User: What is the target, and where does the antibody sit on it?

Expert: The target is the toxin YoeB from the Parcubacteria group. The site spans its N-terminal strand, the helices that follow, and part of a strand near the C-terminus.

User: Here are the starting sequences, numbered sequentially along each chain rather than by an antibody scheme.

Target: MYTLSPTRRYVDAAKKFNEKTKEKLKAQHELLAENPFHPSLRTKPLKGKLRGIFSFRIGRDRRGLFAINTQDKIIELLRLDWRSRIYQ

Antibody Fv: VH: QVQLVQSGAEVKKPGASVKVSCKASGYTSKLRYINWVRQAPGQGLEWMGLINAYDGETNYAQKLQGRVTMTTDTSTSTAYMELRSLRSDDTAVYYCARDNKVGVEDYWGQGTLVTVSS VL: DIQMTQSPSSLSASVGDRVTITCKASQNVRHVLGWYQQKPGKAPKRLIYSAFFLLSGVPSRFSGSGSGTEFTLTISNLQPEDFATYYCQQNLKYPYTFGQGTKLEIK

The predicted pose of the binder on its target:
Amino acid sequence: MYTLSPTRRYVDAAKKFNEKTKEKLKAQHELLAENPFHPSLRTKPLKGKLRGIFSFRIGRDRRGLFAINTQDKIIELLRLDWRSRIYQ
Amino acid sequence: QVQLVQSGAEVKKPGASVKVSCKASGYTSKLRYINWVRQAPGQGLEWMGLINAYDGETNYAQKLQGRVTMTTDTSTSTAYMELRSLRSDDTAVYYCARDNKVGVEDYWGQGTLVTVSS
Amino acid sequence: DIQMTQSPSSLSASVGDRVTITCKASQNVRHVLGWYQQKPGKAPKRLIYSAFFLLSGVPSRFSGSGSGTEFTLTISNLQPEDFATYYCQQNLKYPYTFGQGTKLEIK
Repeated sequence: MYTLSPTRRYVDAAKKFNEKTKEKLKAQHELLAENPFHPSLRTKPLKGKLRGIFSFRIGRDRRGLFAINTQDKIIELLRLDWRSRIYQ
Repeated sequence: QVQLVQSGAEVKKPGASVKVSCKASGYTSKLRYINWVRQAPGQGLEWMGLINAYDGETNYAQKLQGRVTMTTDTSTSTAYMELRSLRSDDTAVYYCARDNKVGVEDYWGQGTLVTVSS
Repeated sequence: DIQMTQSPSSLSASVGDRVTITCKASQNVRHVLGWYQQKPGKAPKRLIYSAFFLLSGVPSRFSGSGSGTEFTLTISNLQPEDFATYYCQQNLKYPYTFGQGTKLEIK
């Protein structure tokens, strides 16, 4: 089971979610900790300058970015945004 | 909804052992990870250790290493904590808590008072 | 072991106040810190995980902040039911140590 370690940027973005979206995010956090590749996350490896980073879904329109340290069993939660903005 | 129900209060003499049980019940009764935490009268919380119910792996607080054993019985959805060679400073309320390591769930037993007196 | 030190050890405040409780870690624990509330005669209850996120059902007047070695729990618009002892706990490295507690008394 992985430990979740959010960045300040991630937390600040999460604070802006409405309560329904925050509950969805909590459910995804539970899945990330158990298995970051759980089908319900729709985990995708990123390319280019984001290589080594993964994305996951929160509902239809939001995405989160994370990195995995498999040796220490840590997931770094990097960013949250609308899917249209998350990759810049 | 999950409930953790612990065994009843116990009075022990120094040098004895105690085994506290913690039974999970409710909609799903999986143990997952069970932490044991104790609290001496008027004092703060002290983490004792945990057991991974999936594989039986344990991690104990160093001060208790050699005196504590944590086990599970998945057939009964029950976790156990045994503390041996009891001393008067082991008098405390002992709690079990189920944790999925992300903190989305938080279930605690009601506590078990163990009194160690001569 | 990572030592967790809370301040203050106790405080008194009135209903409607804003209070802040500080927790310092002897080593960097990133954001892997929980906050707990315990009322007399009851088991503890987790309020916050990963330093920032409220558990379901926890009122939004509770908030957490900090990272690394210094963390705070803030309670805004203090209510009578918030009378309790509060603990921080680091969950990064075994043993998962607790702070010594902060007793919040309501005037």

How are they expected to fit together?

Expert: All structures here are predictions, and binding effects are computed from their interfaces, not measured. Light-chain CDR-L2 covers a largely hydrophobic patch around target Pro6, Tyr10 and His29. The heavy chain lies against target Met1, and heavy-chain Arg32 forms a salt bridge with target Glu30. This design is our initial baseline, meaning the best so far.

User: The first step combines heavy-chain Y54W with light-chain H31N and F53H. What happens?

Expert: The predicted effect is strongly negative, so the baseline stays. Light-chain Phe53 originally rests against target Pro6, Tyr10, Val11, Ala14 and His29, light-chain His31 hydrogen-bonds to the Pro6 backbone, and heavy-chain Tyr54 grazes target Glu34. A polar histidine may suit the hydrophobic patch poorly, but the variant cannot be placed reliably, and any of the mutations could contribute.

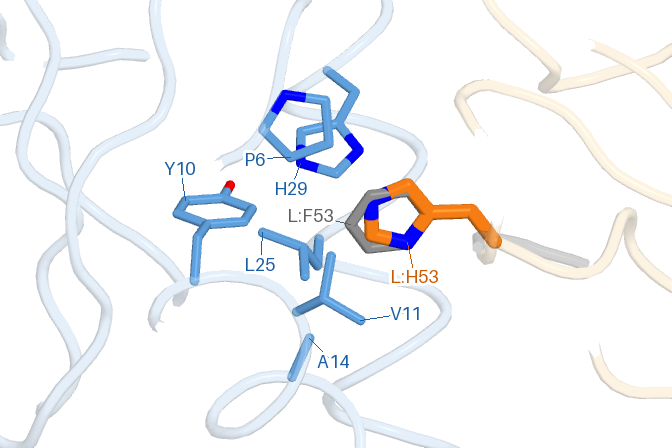
Light-chain F53H overlaid on the baseline pose, with the old side chain gray, the new one orange, and target residues including Pro6, Tyr10 and His29 blue. Dashes in these pictures mark polar contacts in a single prediction; some don't hold up in repeat predictions, and the text doesn't count them.

User: What about heavy-chain Y33L with light-chain Y49E and L54R?

Expert: This variant underperforms badly in silico and is dropped. In the baseline, heavy-chain Tyr33 leans on target Met1, light-chain framework Tyr49 hydrogen-bonds to target His29, and the light-chain Leu54 backbone bonds to target Lys26. Losing aromatic rings, or bringing arginine near that lysine, could be costly, though no dependable pose emerges to check.

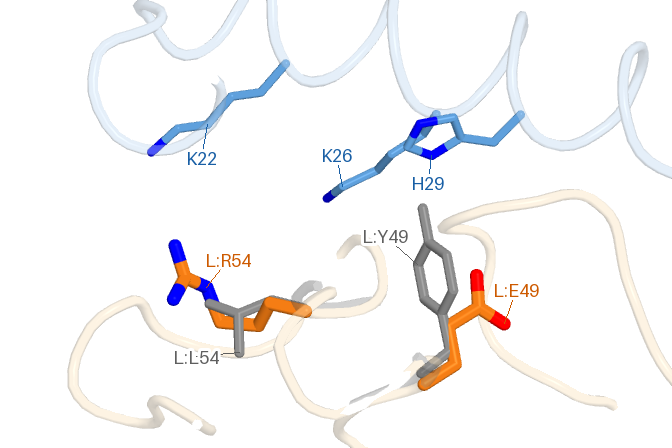
Light-chain Y49E and L54R overlaid on the baseline pose, with target Lys22, Lys26 and His29.

User: And heavy-chain K101R and V102A with light-chain Y96W?

Expert: These are predicted to improve binding, and all enter the baseline. In CDR-H3, heavy-chain Arg101 keeps lysine's contact with target Met1, reaches Tyr2 and hydrogen-bonds to Thr3, plausibly helped by its broader guanidinium group. Heavy-chain Ala102 retains target Leu4 but gives up His29 and Ala33, while heavy-chain Val104 picks up His29. Light-chain residue 96 has no lasting contact either way. The credit cannot be divided.

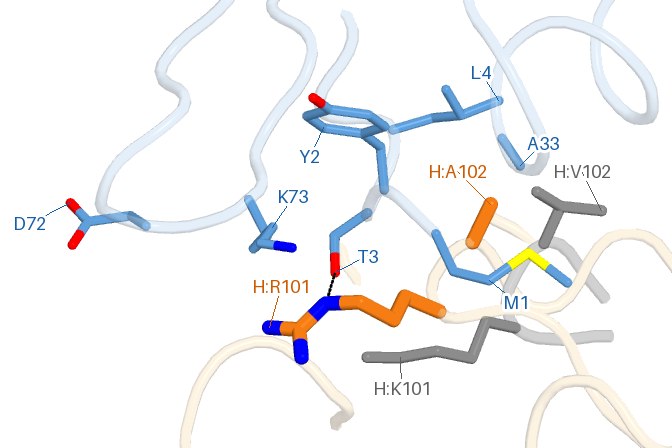
Heavy-chain K101R and V102A with target residues including Met1, Tyr2, Thr3 and Leu4.

User: How do light-chain F53L and L54R fare?

Expert: They are predicted to impair binding severely and are discarded. With no trustworthy pose, the fate of light-chain Phe53's packing around target Pro6 and light-chain Leu54's backbone bond to target Lys26 is unknown. Leucine remains hydrophobic, so the ring's size and shape may matter, but L54R, shared with step two, could equally be responsible.

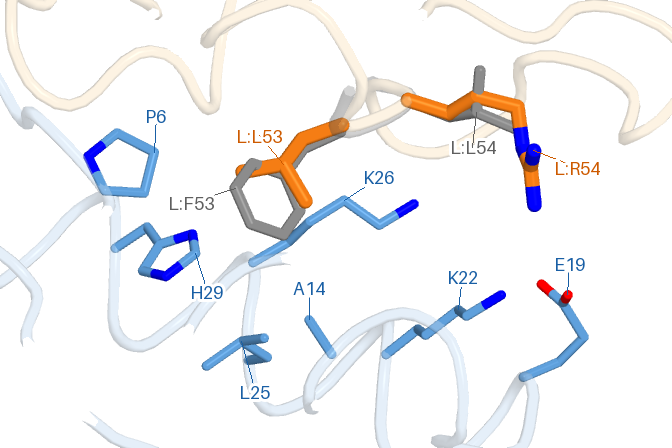
Light-chain F53L and L54R overlaid on the baseline pose, near target Pro6, Ala14, Lys26 and His29.

User: What comes of heavy-chain E105Y and light-chain N91E?

Expert: The pair outperforms the baseline in silico and is carried forward. Direct contacts do not explain it: heavy-chain residue 105 has no stable partner, and light-chain residue 91 only brushes target Thr3, before and after. Target His29 passes from heavy-chain Val104 to Ala102, and some packing on target Tyr2 and Glu30 disappears. Heavy-chain Glu105 lies near target Glu30 in the starting model, so reduced charge repulsion is one possibility.

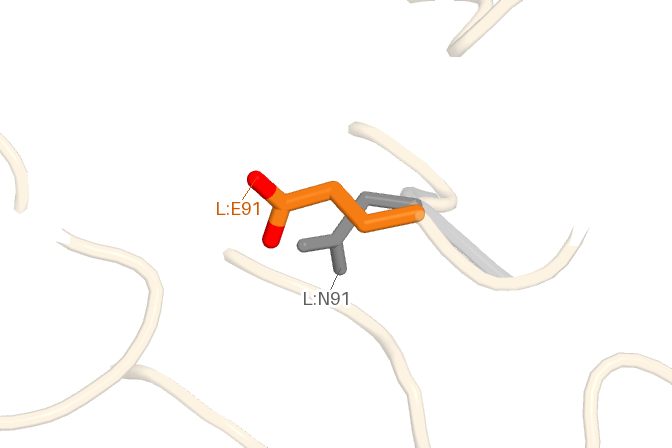
Light-chain N91E, with no target residue close enough to draw.

User: What do heavy-chain K30R and N52D do?

Expert: Their predicted effect is strongly negative, and neither is kept. These CDR-H1 and CDR-H2 positions make no persistent target contact in either form, suggesting an indirect effect on the loops. Heavy-chain Tyr54 loses a hydrogen bond to target Glu34 and heavy-chain Ala102 leaves target His29, while heavy-chain Val104 and Tyr105 settle against target Glu30.

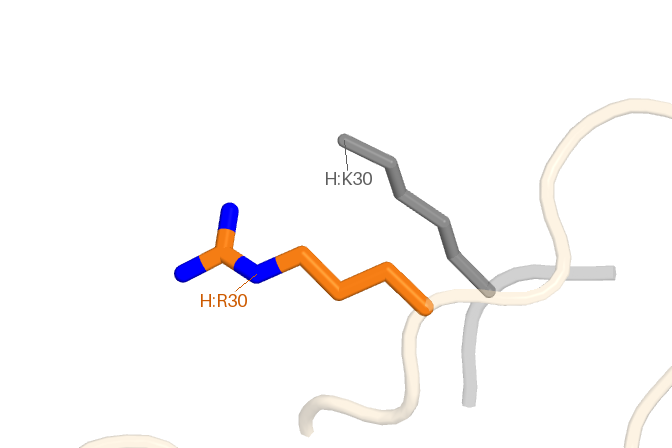
Heavy-chain K30R, with no target residue within drawing range.

User: How about heavy-chain N100G with light-chain L92Y?

Expert: That combination underperforms in silico, leaving the baseline unchanged. In CDR-L3, light-chain Tyr92 packs against target Ile74, which leucine only skims. However, heavy-chain Gly100 lacks asparagine's faint contact with target Glu30, and hydrogen bonds vanish from heavy-chain Arg101 to target Thr3 and from light-chain Arg30 to target Ser5. Glycine may make CDR-H3 too flexible.

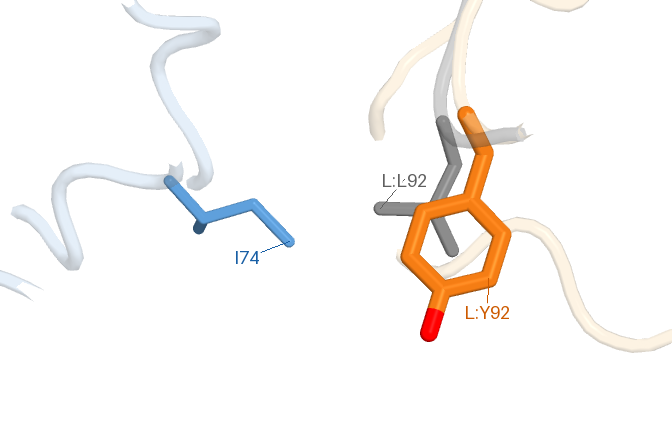
Light-chain L92Y beside target Ile74.

User: And heavy-chain D99S and G103P with light-chain H31T?

Expert: They are predicted to impair binding and are set aside. Heavy-chain Ser99 loses aspartate's packing against target Met1, and heavy-chain Pro103 grazes only target Glu30, where glycine also brushes Lys26. Light-chain Thr31 trades histidine's contacts with target Pro6 and Thr7 for a hydrogen bond to Ser5. Heavy-chain Tyr33 also loses its bond to the Met1 backbone, so a looser hold on the target's N-terminus may contribute.

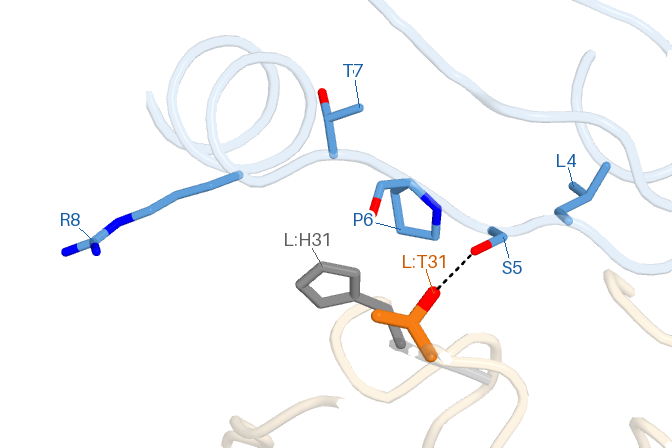
Light-chain H31T along target Leu4 through Arg8.

User: What if heavy-chain K30R and N52D come with light-chain L92Y?

Expert: The predicted effect is strongly negative, so the baseline holds. Light-chain Tyr92 again makes fuller contact with target Ile74, and the mutated heavy-chain residues still lack partners. Hydrogen bonds from heavy-chain Tyr54 to target Glu34 and light-chain Arg30 to target Ser5 are lost. Comparison with step six shows that L92Y does not rescue the pair.

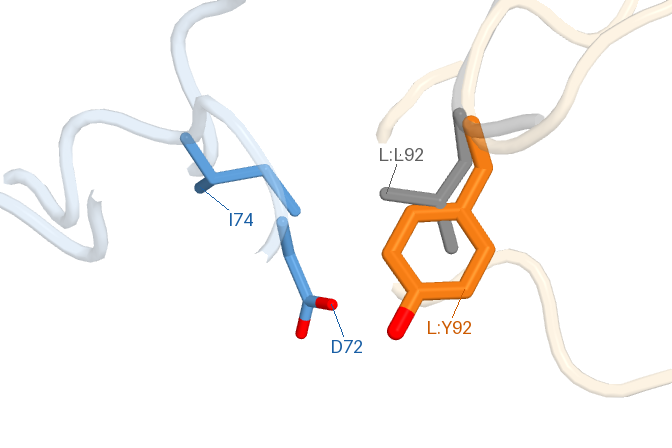
Light-chain L92Y with target Asp72 and Ile74.

User: What is the result of light-chain V29I and H31A?

Expert: This step is predicted to improve binding and becomes the baseline. In CDR-L1, light-chain Ala31 still touches target Pro6, without histidine's hydrogen bond or Thr7 contact. Light-chain Ile29, like valine, has no steady partner. Light-chain Arg30 gains packing against target Ile74, and light-chain Phe52 against Pro6, although hydrogen bonds to target Met1, Thr3 and Ser5 are lost elsewhere. Perhaps the smaller side chain lets its neighbors fit better, or isoleucine adjusts the loop from within.

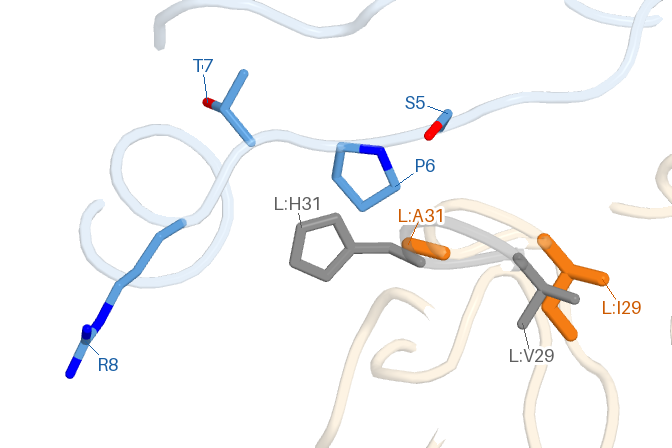
Light-chain H31A and V29I with target Ser5, Pro6, Thr7 and Arg8.

User: How do heavy-chain N52D and N100G behave together?

Expert: They underperform in silico and are not adopted. Heavy-chain Asn100 now packs against and hydrogen-bonds to target Glu30, and glycine, having no amide side chain, loses both interactions. Heavy-chain residue 52 remains without a partner. Other CDR-H3 residues gather on Glu30, but contacts with target Leu4, Lys26 and Glu34 drop away, apparently a poor exchange.

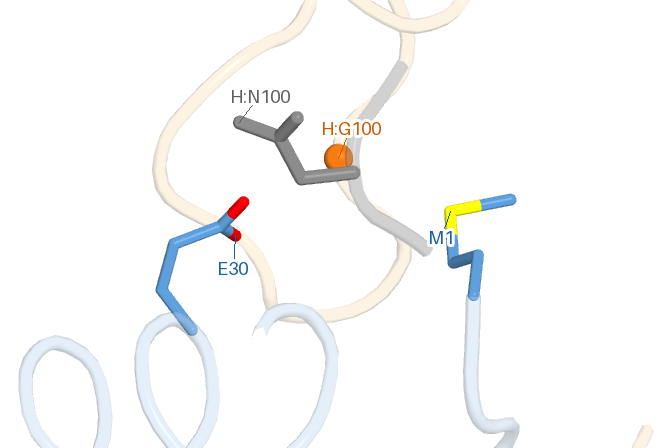
Heavy-chain N100G with target Met1 and Glu30.

User: And heavy-chain D99S with light-chain L92Y?

Expert: The predicted effect is about neutral, and the baseline stays. Serine gives up a now marginal touch on target Met1, while tyrosine covers target Ile74 as leucine already does. Elsewhere, the light-chain Ala31 backbone gains a hydrogen bond to target Ser5 and heavy-chain Asn100 loses its bond to target Glu30. Such shifts may cancel out.

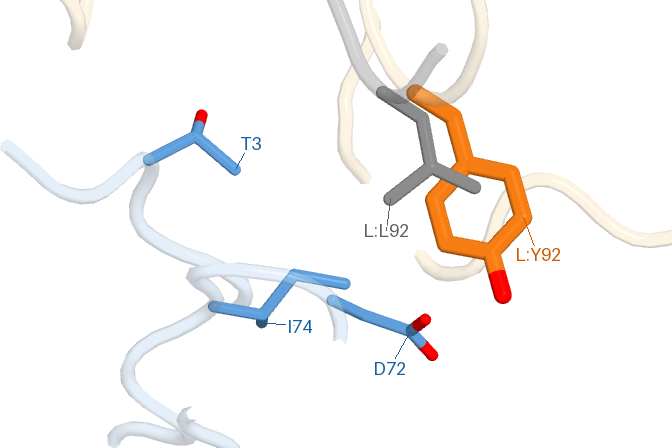
Light-chain L92Y with target Thr3, Asp72 and Ile74.

User: What follows from heavy-chain K30R and A53T?

Expert: These mutations are predicted to impair binding, so neither stays. Heavy-chain Arg30, unlike lysine, just reaches target Glu30, while heavy-chain residue 53 makes no regular contact either way. Heavy-chain Asn100 releases Glu30, and heavy-chain Tyr54 loses its bond to target Glu34, again suggesting disturbed neighboring loops.

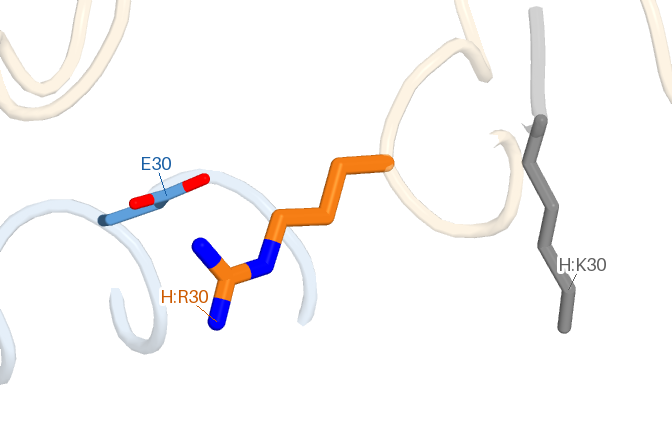
Heavy-chain K30R near target Glu30, with the baseline overlaid on the variant's pose.

User: What about heavy-chain D99S with light-chain Y49R?

Expert: It underperforms by a wide margin in silico and is rejected. Light-chain Arg49 preserves tyrosine's hydrogen bond and packing with target His29, but heavy-chain contacts with target Met1, Ala27, His29 and Glu34 are lost. Since D99S is tolerated alongside L92Y, arginine is the likelier cause. Its flexible, charged side chain may be a poor substitute for a ring near target Lys26.

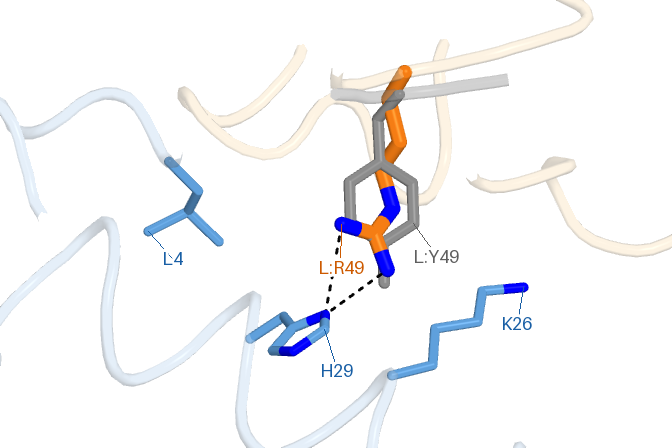
Light-chain Y49R with target Leu4, Lys26 and His29.

User: How do heavy-chain Y54K and R101K compare?

Expert: Predicted binding is essentially unchanged, and the baseline is retained. Heavy-chain Lys54 loses tyrosine's hydrogen bond to target Glu34. Heavy-chain Lys101 loses arginine's bond to the target Met1 backbone but still lies against Met1 and Thr3. Neither bond seems essential, which cautions against blaming earlier setbacks on the Glu34 bond alone.

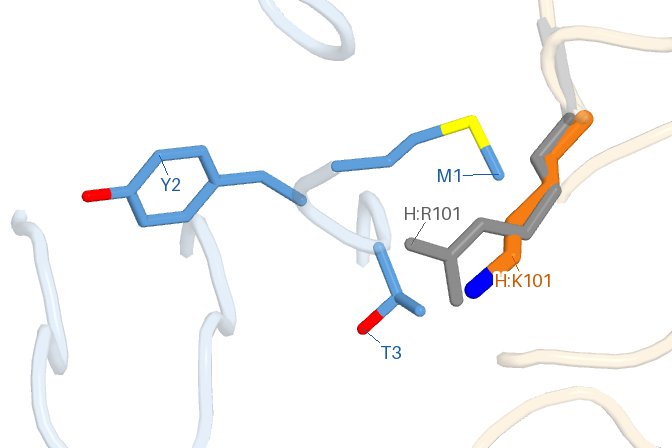
Heavy-chain R101K with target Met1, Tyr2 and Thr3.

User: And heavy-chain K30R, I34V and N100G?

Expert: The predicted effect is negative, and none carries forward. The CDR-H1 positions have no consistent target contact before or after. Glycine again removes heavy-chain Asn100's hold on target Glu30, while heavy-chain Ala102 and Val104 leave target His29 and Ala27, respectively. That fits a less settled CDR-H3, without isolating the cause.

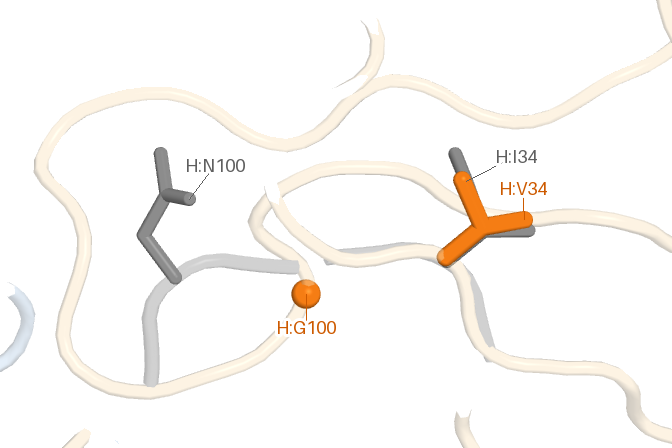
Heavy-chain N100G and I34V, with the baseline overlaid on the variant's pose and no target residue close enough to draw.

User: What happens with light-chain Y49H and S56N?

Expert: They are predicted to impair binding greatly, so the baseline stands. Light-chain His49 scarcely reaches target His29, where tyrosine both packs and hydrogen-bonds, probably because histidine is shorter. Light-chain Asn56 bonds to target Lys26 in place of serine's partner, Glu23. Heavy-chain contacts with target His29, Glu30 and Glu34 also fall away. Either mutation could be responsible.

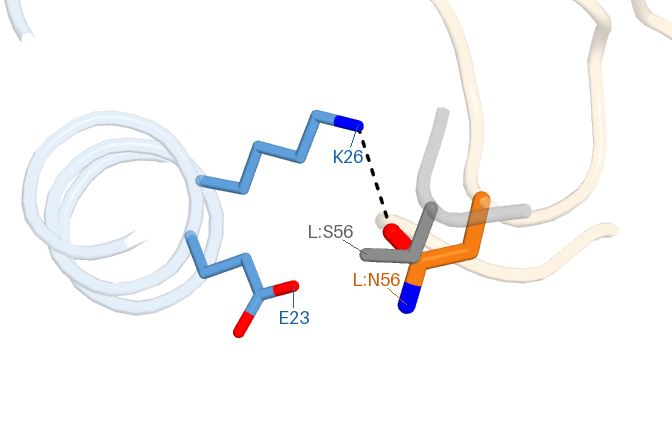
Light-chain S56N with target Glu23 and Lys26.

User: Which design comes out best overall?

Expert: The baseline from step ten, which far outperforms the start in silico and has a confidently predicted interface. It carries heavy-chain K101R, V102A and E105Y, plus light-chain V29I, H31A, N91E and Y96W.

Its sequence: VH: QVQLVQSGAEVKKPGASVKVSCKASGYTSKLRYINWVRQAPGQGLEWMGLINAYDGETNYAQKLQGRVTMTTDTSTSTAYMELRSLRSDDTAVYYCARDNRAGVYDYWGQGTLVTVSS VL: DIQMTQSPSSLSASVGDRVTITCKASQNIRAVLGWYQQKPGKAPKRLIYSAFFLLSGVPSRFSGSGSGTEFTLTISNLQPEDFATYYCQQELKYPWTFGQGTKLEIK

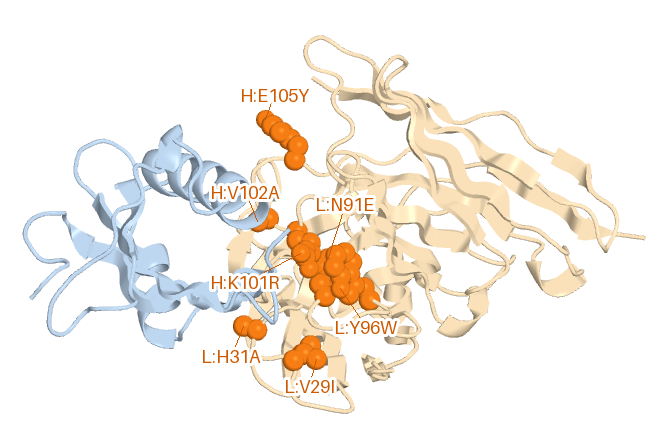
The final complex, with the target pale blue, the binder pale orange, and side chains that differ from the start as orange spheres.

User: So what does this target want from a binder?

Expert: On the light chain, the predictions favor aromatic cover: Phe52 and Phe53 over the patch formed by target Pro6, Tyr10 and Val11, and Tyr49 reaching target His29 with its ring and hydroxyl. Light-chain Ser50, Leu54 and Ser56 add hydrogen bonds to target Leu4, Lys26 and Glu23. A small light-chain Ala31 suffices beside target Pro6, and leucine or tyrosine at light-chain position 92 can cover target Ile74.

They also favor complementary partners for the acidic residues: heavy-chain Arg32 and Asn100 for target Glu30, and light-chain Arg30 for target Glu76. In CDR-H3, the preferred pattern is a long basic residue at 101 along target Met1 and Thr3, a small one at 102 against target Leu4, and an uncharged one at 105.

The predictions argue against the tested replacements of light-chain Tyr49, Phe53 and Leu54, and against combinations containing heavy-chain K30R, N52D or N100G. Because the mutations come in groups, these preferences at single positions remain inferences.